Designing an antibody Fv against ribosomal protein bS20

The starting design is an antibody Fv modelled against bS20, a protein of the bacterial small ribosomal subunit.

Starting design: VH: EVQLLESGPELVRLGASVKVSCKASGYTSPHPTIYWVKQSHGKSLEWIGYISLSSGMASYNQKFKGKATLTVDKSSSTAFMHLNSLTSEDSAVYYCARGNFDYDTGRVEIYWGQGTSVTVSS VL: DIVMTQAAPSVPVTPGESVSISCRSSKSLLNKKGRNFLYWFLQRPGQSPQLLIYRASNRASGVPDRFSGSGSGTAFTLRISKVEAEDVGVYYCMQNLQSPNTFGGGTKLDVK

Target: MANHKSALKRAKQNTIKQMRNRSYKTRLRNMVKKVNQAVEAQSVDEAKTILVETQSIIDKCASKGVIHKNTASRKISRLAKKVEALAG

Modelled complex:
């Protein structure tokens, strides 16, 4: 039989991890919005600068298991294409 | 058809505040971004900043941080620019504008409001 | 900030003649891919600005082909062939490579 004390500890740890993952997802969503808004504003250097920071956050989200590697690669590729169309 | 309608002329006192509005209509993008541009009488244009009508996220020219505040009202599709602590240097025509960038062709379009004259009197 | 300079504050012209308006930037506007982030605007008397040329040489929608842009790096030219009376106004160059975007001081086209 599972230990009731160990089960309660695991439930608490899962709750903390879920809250942390939601924070990363919110941060990622906001950064993606900032890239897209800089592109809409046709702000070349802002779009490029924010893209670099966003790529770093996407990579962190993938390494921590917040998003799948394939999802991370697709997100980076789509953002980079938009910035390249504006800035390249 | 994209249209940007700005609020009417403002005559305001030194040290007061003013709020200029820009109502957007006819746009095809779900996330339009509105620029704000200053033109002092007989002078060139200065970029102030931009704001998204959907998110309310703004970016500012550092020269205008502390002077201008950009906000939105999503329900009325209206962007606002608030100017505080007015001086004679703030007397200008203020334009709102929206860009349209076609990712496939690289084509650029820019649509302008009619301008709002702000006159700061002593 | 990138400084944009239009050396001529005004240029007189007779209808039917051609004119060129110059613009210089304090920094190259040419990117790695060979594009120049230089824009031209016209502001007719009492009107809002309108985009004429984007990325140095591309005419905006609805702009007549008598307007053309040329130049690269730090030196740019707007050419208006067969000038018409409606071309009166102030012409501004603007850079869109580096924030904040900055405008030249303007060149008034005085159509005689």
């Amino acid at each position: 039989m599972a230990n009731h004390k160990s089960a309660l500890k695991r439930a608490k740890q899962n709750t903390i991890k879920q809250m942390r993952n939601r924070s990363y997802k919110t941060r990622l969503r906001n950064m993606v919005k900032k890239v897209n808004q800089a592109v809409e504003a046709q702000s070349v250097d802002e779009a490029k600068t924010i893209l670099v920071e966003t790529q770093s956050i996407i990579d962190k989200c993938a390494s921590k298991g917040v998003i799948h590697k394939n999802t991370a690669s697709r997100k980076i590729s789509r953002l980079a294409k938009k910035v390249e169309a504006l800035a390249g | 058809e994209v249209q940007l309608l700005e609020s009417g002329p403002e005559l305001v006192r030194l040290g007061a505040s003013v709020k200029v509005s820009c109502k957007a209509s006819g746009y095809t993008s779900p996330h339009p971004t509105i620029y704000w541009v200053k033109q002092s009488h007989g002078k060139s244009l200065e970029w102030i900043g931009y704001i998204s009508l959907s998110s309310g996220m703004a970016s500012y020219n550092q020269k205008f941080k502390g002077k201008a505040t950009l906000t939105v009202d999503k329900s009325s599709s209206t962007a606002f620019m608030h100017l505080n602590s007015l001086t004679s240097e703030d007397s200008a025509v203020y334009y709102c504008a929206r860009g349209n960038f076609d990712y496939d062709t690289g084509r650029v379009e820019i649509y302008w409001g009619q301008g709002t004259s702000v006159t700061v009197s002593s | 900030d990138i400084v944009m300079t239009q050396a001529a504050p005004s240029v007189p012209v007779t209808p039917g003649e051609s004119v060129s308006i110059s613009c210089r930037s304090s920094k190259s506007l040419l990117n790695k891919k060979g594009r120049n982030f230089l824009y031209w605007f016209l502001q007719r008397p009492g009107q809002s600005p309108q985009l004429l040329i984007y990325r140095a040489s591309n005419r905006a929608s609805g702009v007549p082909d008598r307007f053309s842009g040329s130049g690269s790096g730090t030196a740019f030219t707007l050419r208006i062939s067969k000038v018409e009376a409606e071309d009166v106004g102030v012409y501004y160059c603007m850079q869109n490579l580096q924030s904040p975007n900055t405008f030249g001081g303007g060149t008034k086209l005085d159509v005689k």

The prefixes H: and L: mark the binder's heavy and light chains, and unprefixed residues belong to the target. Numbering is sequential along each chain. All structures and binding effects here are computer predictions, not measurements.

The heavy chain lies mainly along the target from Lys33 to Glu46, with CDR-H3 also reaching Ala85 and Leu86. CDR-L3 meets the stretch from Gln42 to Asp45, and CDR-L1 covers the C-terminal end, Glu84 to Gly88. Each round alters the baseline, meaning the best design so far, and is compared with it.

Round 1. Problem: How do leucine in place of H:Met57 and phenylalanine in place of L:Asn101 affect recognition of the target? Solution: Predicted recognition improves, and this becomes the baseline. Methionine lies against Asn30, Lys33, Lys34 and Gln37, whereas leucine touches Lys33 and hydrogen-bonds to Gln37 through its backbone. L:Phe101 reaches Ser43, where asparagine has no steady contact, and L:Leu97 settles against Val44. The larger ring may fill a gap, but neither substitution is tested alone.

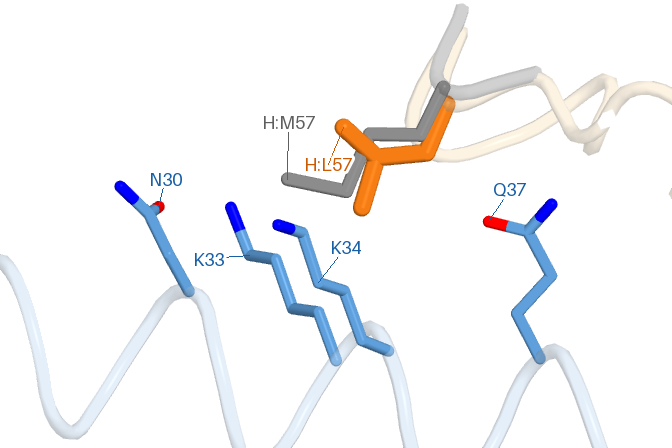
Leucine in place of H:Met57, with the old side chain gray, the new one orange, and target residues Asn30, Lys33, Lys34 and Gln37 blue. Throughout, dashed lines are the polar contacts of just the one model drawn; the description keeps to bonds found in a majority of the models.

Round 2. Problem: Should we worry that alanine in place of H:Thr33 and threonine in place of L:Asn96 might harm binding? Solution: Yes, binding is predicted to worsen, so the baseline stays. Alanine preserves the contact with Ala41, but L:Thr96 loses asparagine's hydrogen bonds to the Gln42 and Val44 backbones. Neighbouring L:Leu97 also lets go of Val44 and Asp45, suggesting that branched threonine disturbs the fit of CDR-L3.

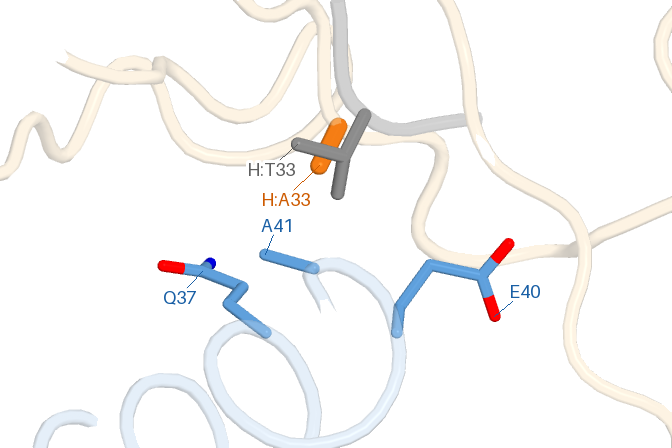
Alanine in place of H:Thr33, shown with Gln37, Glu40 and Ala41.

Round 3. Problem: Would aspartate in place of L:Asn96 and proline in place of L:Ser99 tighten or loosen the grip? Solution: Loosen it greatly, by prediction, and neither is kept. The variant cannot be placed reliably, so its contacts are unknown. Aspartate lacks the amide that bonds to the Gln42 backbone, and proline lacks the backbone NH that serine probably offers Asp45. Either could be responsible.

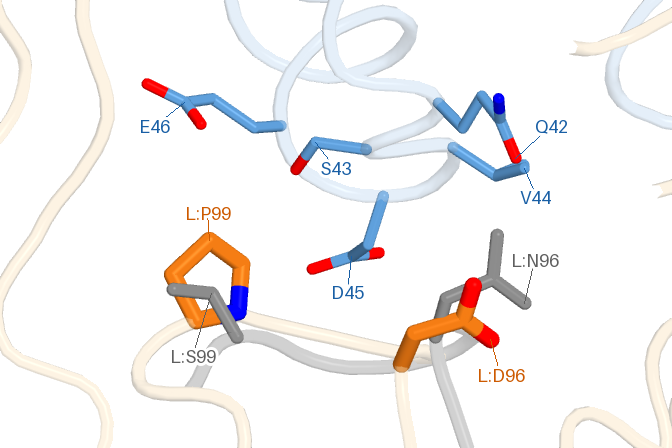
Proline in place of L:Ser99 and aspartate in place of L:Asn96, with Gln42 through Glu46.

Round 4. Problem: Is affinity likely to rise or fall with tyrosine in place of H:Leu57, histidine in place of H:Phe101 and arginine in place of L:Ser99? Solution: It is predicted to fall, and the baseline stands. Tyrosine leaves Lys33 to touch Lys34 and Gln37 and bond to Glu46, while arginine adds salt bridges to Asp45 and Glu46. Histidine keeps Gln42 but loses Glu40, and H:Tyr50 parts from Gln37. These mixed changes do not clearly explain the decline.

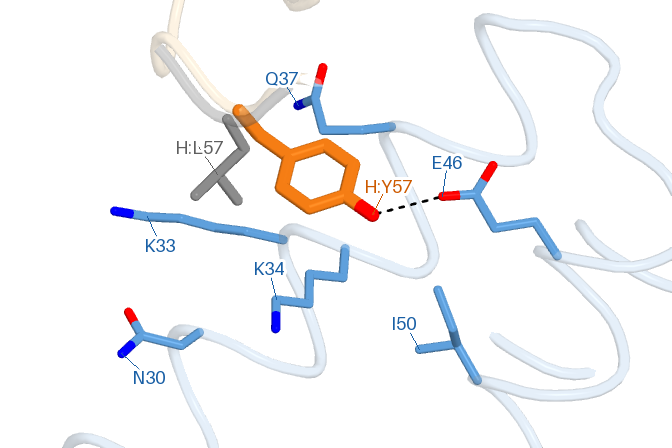
Tyrosine in place of H:Leu57, with Lys33, Lys34, Gln37 and Glu46.

Round 5. Problem: What happens to recognition with serine in place of each of H:Pro32, H:Gly99 and H:Val108? Solution: Predicted recognition improves, and all three are carried forward. None of the replaced residues has a steady target contact in the baseline. H:Ser99 now hydrogen-bonds to the Glu40 backbone and to Gln42, and H:Ser108 also bonds to Gln42. H:Ser32 only grazes Glu40, though its neighbour H:Thr33 gains a bond there. Small hydroxyl groups plausibly satisfy this polar patch without crowding it.

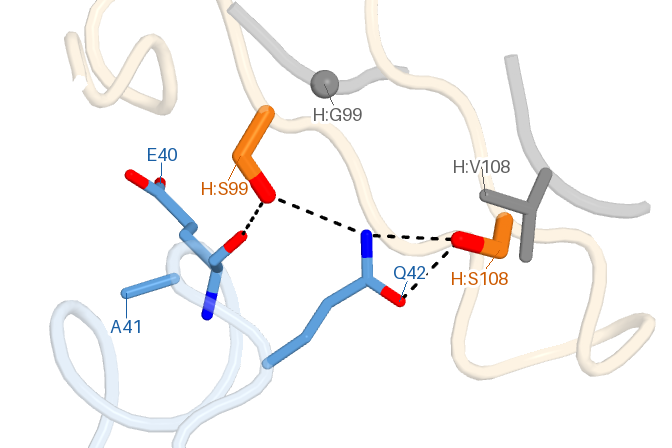
Serines in place of H:Gly99 and H:Val108, with Glu40, Ala41 and Gln42.

Round 6. Problem: Are arginine in place of H:Asn100 and threonine in place of L:Ser99 a threat to binding? Solution: No, predicted binding is about the same, and the baseline stays. H:Arg100 bonds to Gln42, which asparagine only brushes, but does so through its backbone. Threonine keeps the Glu46 contact and drops the bond to Asp45, while H:Thr33 loses its bond to Glu40. Gains and losses may cancel.

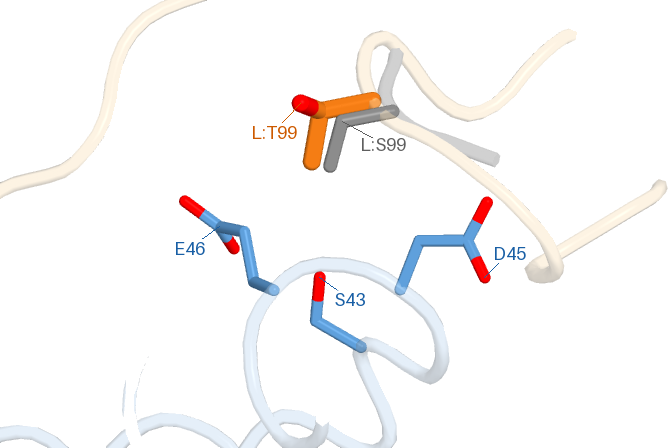
Threonine in place of L:Ser99, with Ser43, Asp45 and Glu46.

Round 7. Problem: Would asparagine in place of H:His31 and glutamate in place of L:Gln98 tighten or loosen the grip? Solution: Neither is expected, so the baseline remains. Asparagine largely gives up histidine's packing and hydrogen bond with Glu40, which suggests that these are dispensable. Glutamate, like glutamine, hardly reaches Asp45, perhaps limiting any charge repulsion.

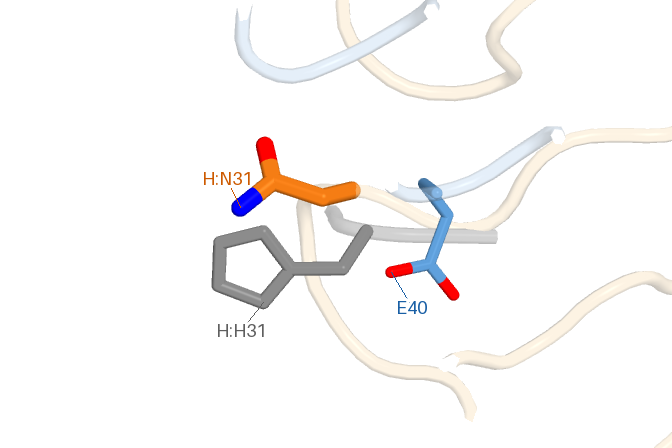
Asparagine in place of H:His31, with Glu40.

Round 8. Problem: Assess whether tyrosine in place of both L:Asn31 and L:Asn96 gains or loses affinity. Solution: A large loss is predicted, and both are discarded. L:Tyr31 trades a bond to the Ala87 backbone for contact with Val44, Lys48 and Ala87, including a bond to Lys48. L:Tyr96 rests against Gln42 but forfeits the bonds to the Gln42 and Val44 backbones. Aromatic bulk appears a poor replacement for backbone recognition here.

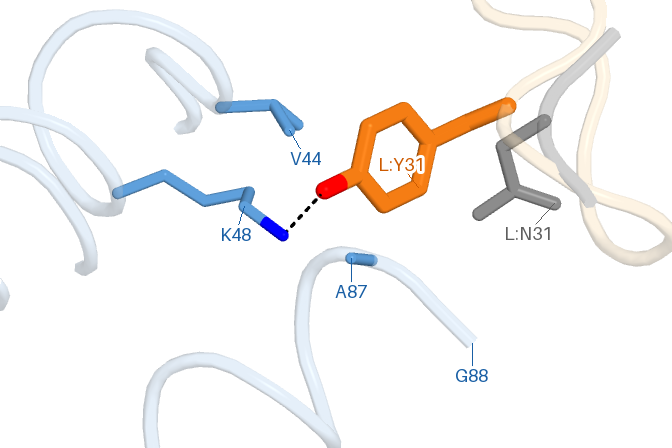
Tyrosine in place of L:Asn31, with Val44, Lys48, Ala87 and Gly88.

Round 9. Problem: How does recognition respond to alanine in place of H:Ser99 and serine in place of L:Asn96? Solution: Predicted recognition suffers, so the baseline holds. L:Ser96 retains asparagine's bonds to Gln42 and Val44. Alanine, having no hydroxyl, loses the bonds to Glu40 and Gln42. That seems the likelier cause, although L:Arg35 also releases the Glu84 backbone.

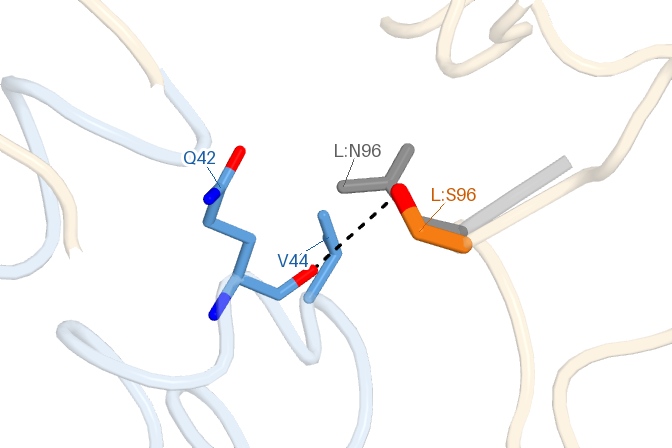
Serine in place of L:Asn96, with Gln42 and Val44.

Round 10. Problem: Should we worry about phenylalanine in place of H:Tyr35 and asparagine in place of H:Tyr50? Solution: Yes, predicted binding is far worse, and neither is kept. Phenylalanine lacks the hydroxyl that bonds to the Ala41 backbone. The shorter asparagine loses tyrosine's packing against Ala41 and Glu46 and its bond to Glu46. L:Ser99 also detaches from Asp45 and Glu46. Together, these tyrosines probably anchor the centre of the interface.

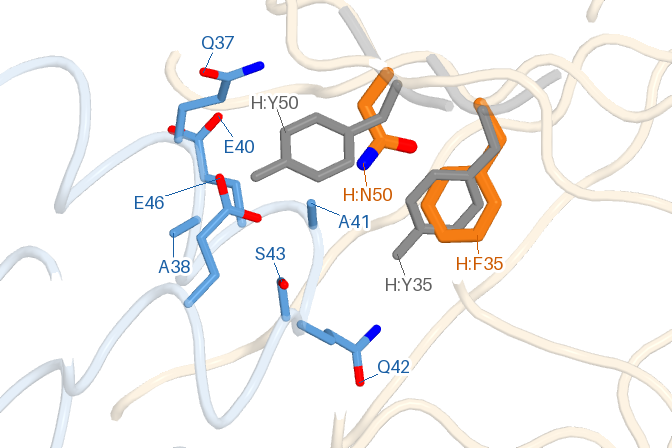
Asparagine in place of H:Tyr50 and phenylalanine in place of H:Tyr35, with Gln37, Ala41 and Glu46.

Round 11. Problem: Would tyrosine in place of H:Ser32 and arginine in place of L:Ser99 tighten or loosen the grip? Solution: Neither, according to the prediction, and the baseline stays. Tyrosine, like serine, only skims Glu40. Arginine forms a salt bridge with Glu46, but its backbone bond to Asp45 disappears, as does the bond from H:Ser59 to Glu46. The charge pair may simply replace existing interactions.

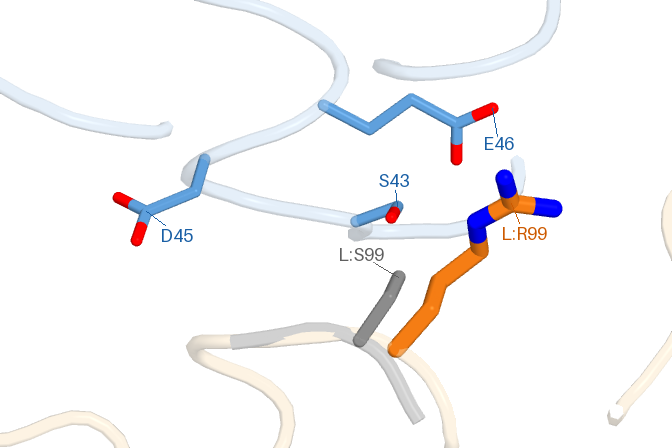
Arginine in place of L:Ser99, with Ser43, Asp45 and Glu46.

Round 12. Problem: Is affinity likely to rise or fall with aspartate in place of H:Asn100, phenylalanine in place of L:Asn31 and tyrosine in place of L:Arg35? Solution: It is expected to fall, so none is kept. The H:100 side chain remains marginal. L:Phe31 touches Lys48 and Ala87, and L:Tyr35 touches Ala87 and Gly88, but the bonds to the backbone from Glu84 to Ala87 vanish. So does the salt bridge from L:Lys33 to Glu84. Exposed carbonyls at this helix end probably prefer hydrogen-bond donors and positive charge.

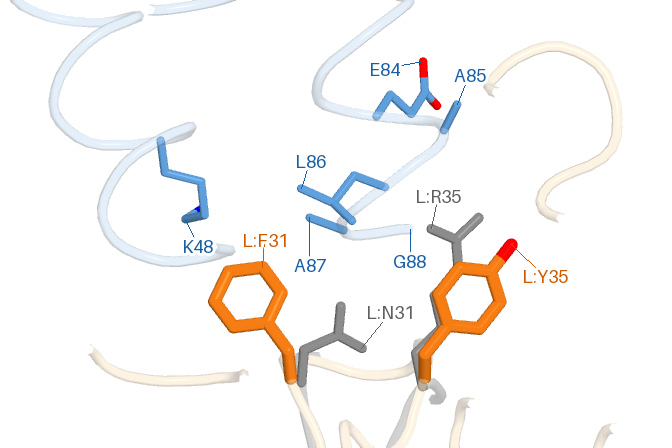
Tyrosine in place of L:Arg35 and phenylalanine in place of L:Asn31, with Lys48 and Glu84 through Gly88.

Round 13. Problem: How do aspartate in place of L:Asn31, phenylalanine in place of L:Tyr39 and threonine in place of L:Phe101 affect recognition? Solution: Predicted recognition suffers, leaving the baseline unchanged. Aspartate bonds to the backbone of Gly88 instead of Ala87. Phenylalanine cannot make tyrosine's bond to Gln42, and threonine loses the ring's contact with Ser43. Either loss could matter, as could negative charge near the target's C-terminus.

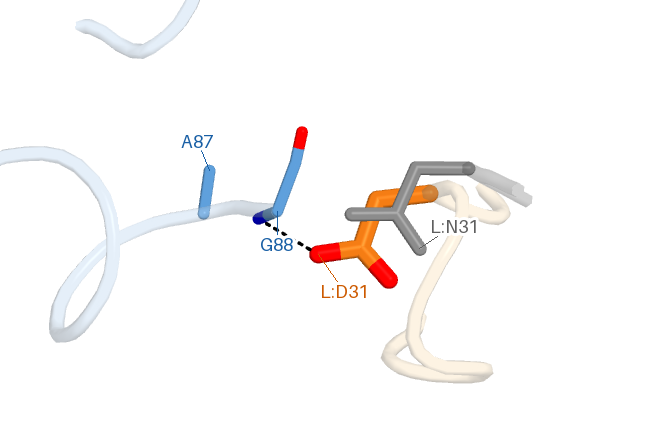
Aspartate in place of L:Asn31, with Ala87 and Gly88.

Round 14. Problem: Might asparagine in place of H:His31, alanine in place of H:Thr33 and arginine in place of H:Asn100 wreck binding? Solution: No, predicted binding looks much the same, and the baseline stays. Both CDR-H1 positions lose their bonds to Glu40 but still touch it. Gln42 gains bonds from the backbones of H:Arg100 and H:Glu109, perhaps offsetting its lost bond to L:Tyr39. The tolerance of alanine here hints that L:Thr96 drives the decline in round 2.

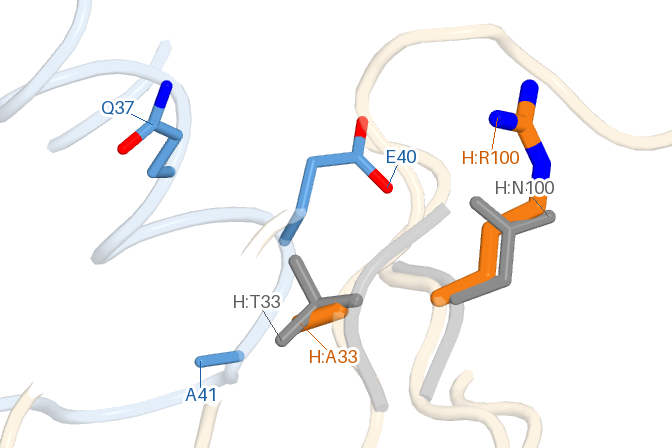
Alanine in place of H:Thr33 and arginine in place of H:Asn100, with Gln37, Glu40 and Ala41.

Round 15. Problem: Assess whether lysine in place of H:Tyr35, aspartate in place of H:Ser55 and leucine in place of H:Phe101 gain or lose affinity. Solution: A loss is predicted, and none is kept. Lysine preserves tyrosine's contacts with Ala41, and aspartate, like serine, sits at the fringe near Lys33. Leucine holds Ala85 and Leu86 but loses Val39 and Gln42, while H:Thr33 leaves Glu40 and Ala41. The broader phenylalanine may bridge the two target helices better.

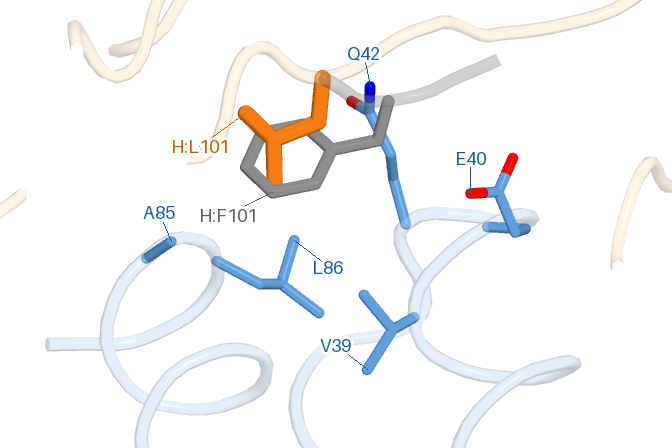
Leucine in place of H:Phe101, with Val39, Gln42, Ala85 and Leu86.

The best design overall comes from round 5 and carries H:Ser32, H:Leu57, H:Ser99, H:Ser108 and L:Phe101. It is predicted to bind far better than the start, with moderate confidence in the modelled interface.

Final design: VH: EVQLLESGPELVRLGASVKVSCKASGYTSPHSTIYWVKQSHGKSLEWIGYISLSSGLASYNQKFKGKATLTVDKSSSTAFMHLNSLTSEDSAVYYCARSNFDYDTGRSEIYWGQGTSVTVSS VL: DIVMTQAAPSVPVTPGESVSISCRSSKSLLNKKGRNFLYWFLQRPGQSPQLLIYRASNRASGVPDRFSGSGSGTAFTLRISKVEAEDVGVYYCMQNLQSPFTFGGGTKLDVK

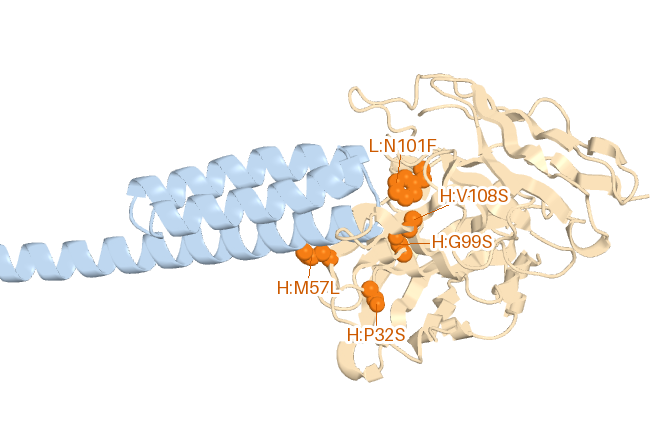
The final complex, with the target pale blue, the binder pale orange and side chains that differ from the start as orange spheres.

The predictions favor a binder that hydrogen-bonds closely to Glu40 through Glu46 and caps the C-terminal helix. Because substitutions come in groups, individual roles are inferred. Around Gln42, the preference is for small hydroxyl side chains at H:99 and H:108 and a compact donor such as asparagine at L:96. Tyrosines suit H:35 and H:50, phenylalanines suit H:101 and L:101, and the helix end appears to want L:Asn31, L:Lys33 and L:Arg35.

Positions H:31 to H:33, H:100 and L:98 look tolerant, and extra salt bridges from L:99 bring no evident predicted gain. The predictions argue against aromatic rings replacing the light chain's donors to the target backbone, against removing both central tyrosines, and against pairing aspartate at L:96 with proline at L:99.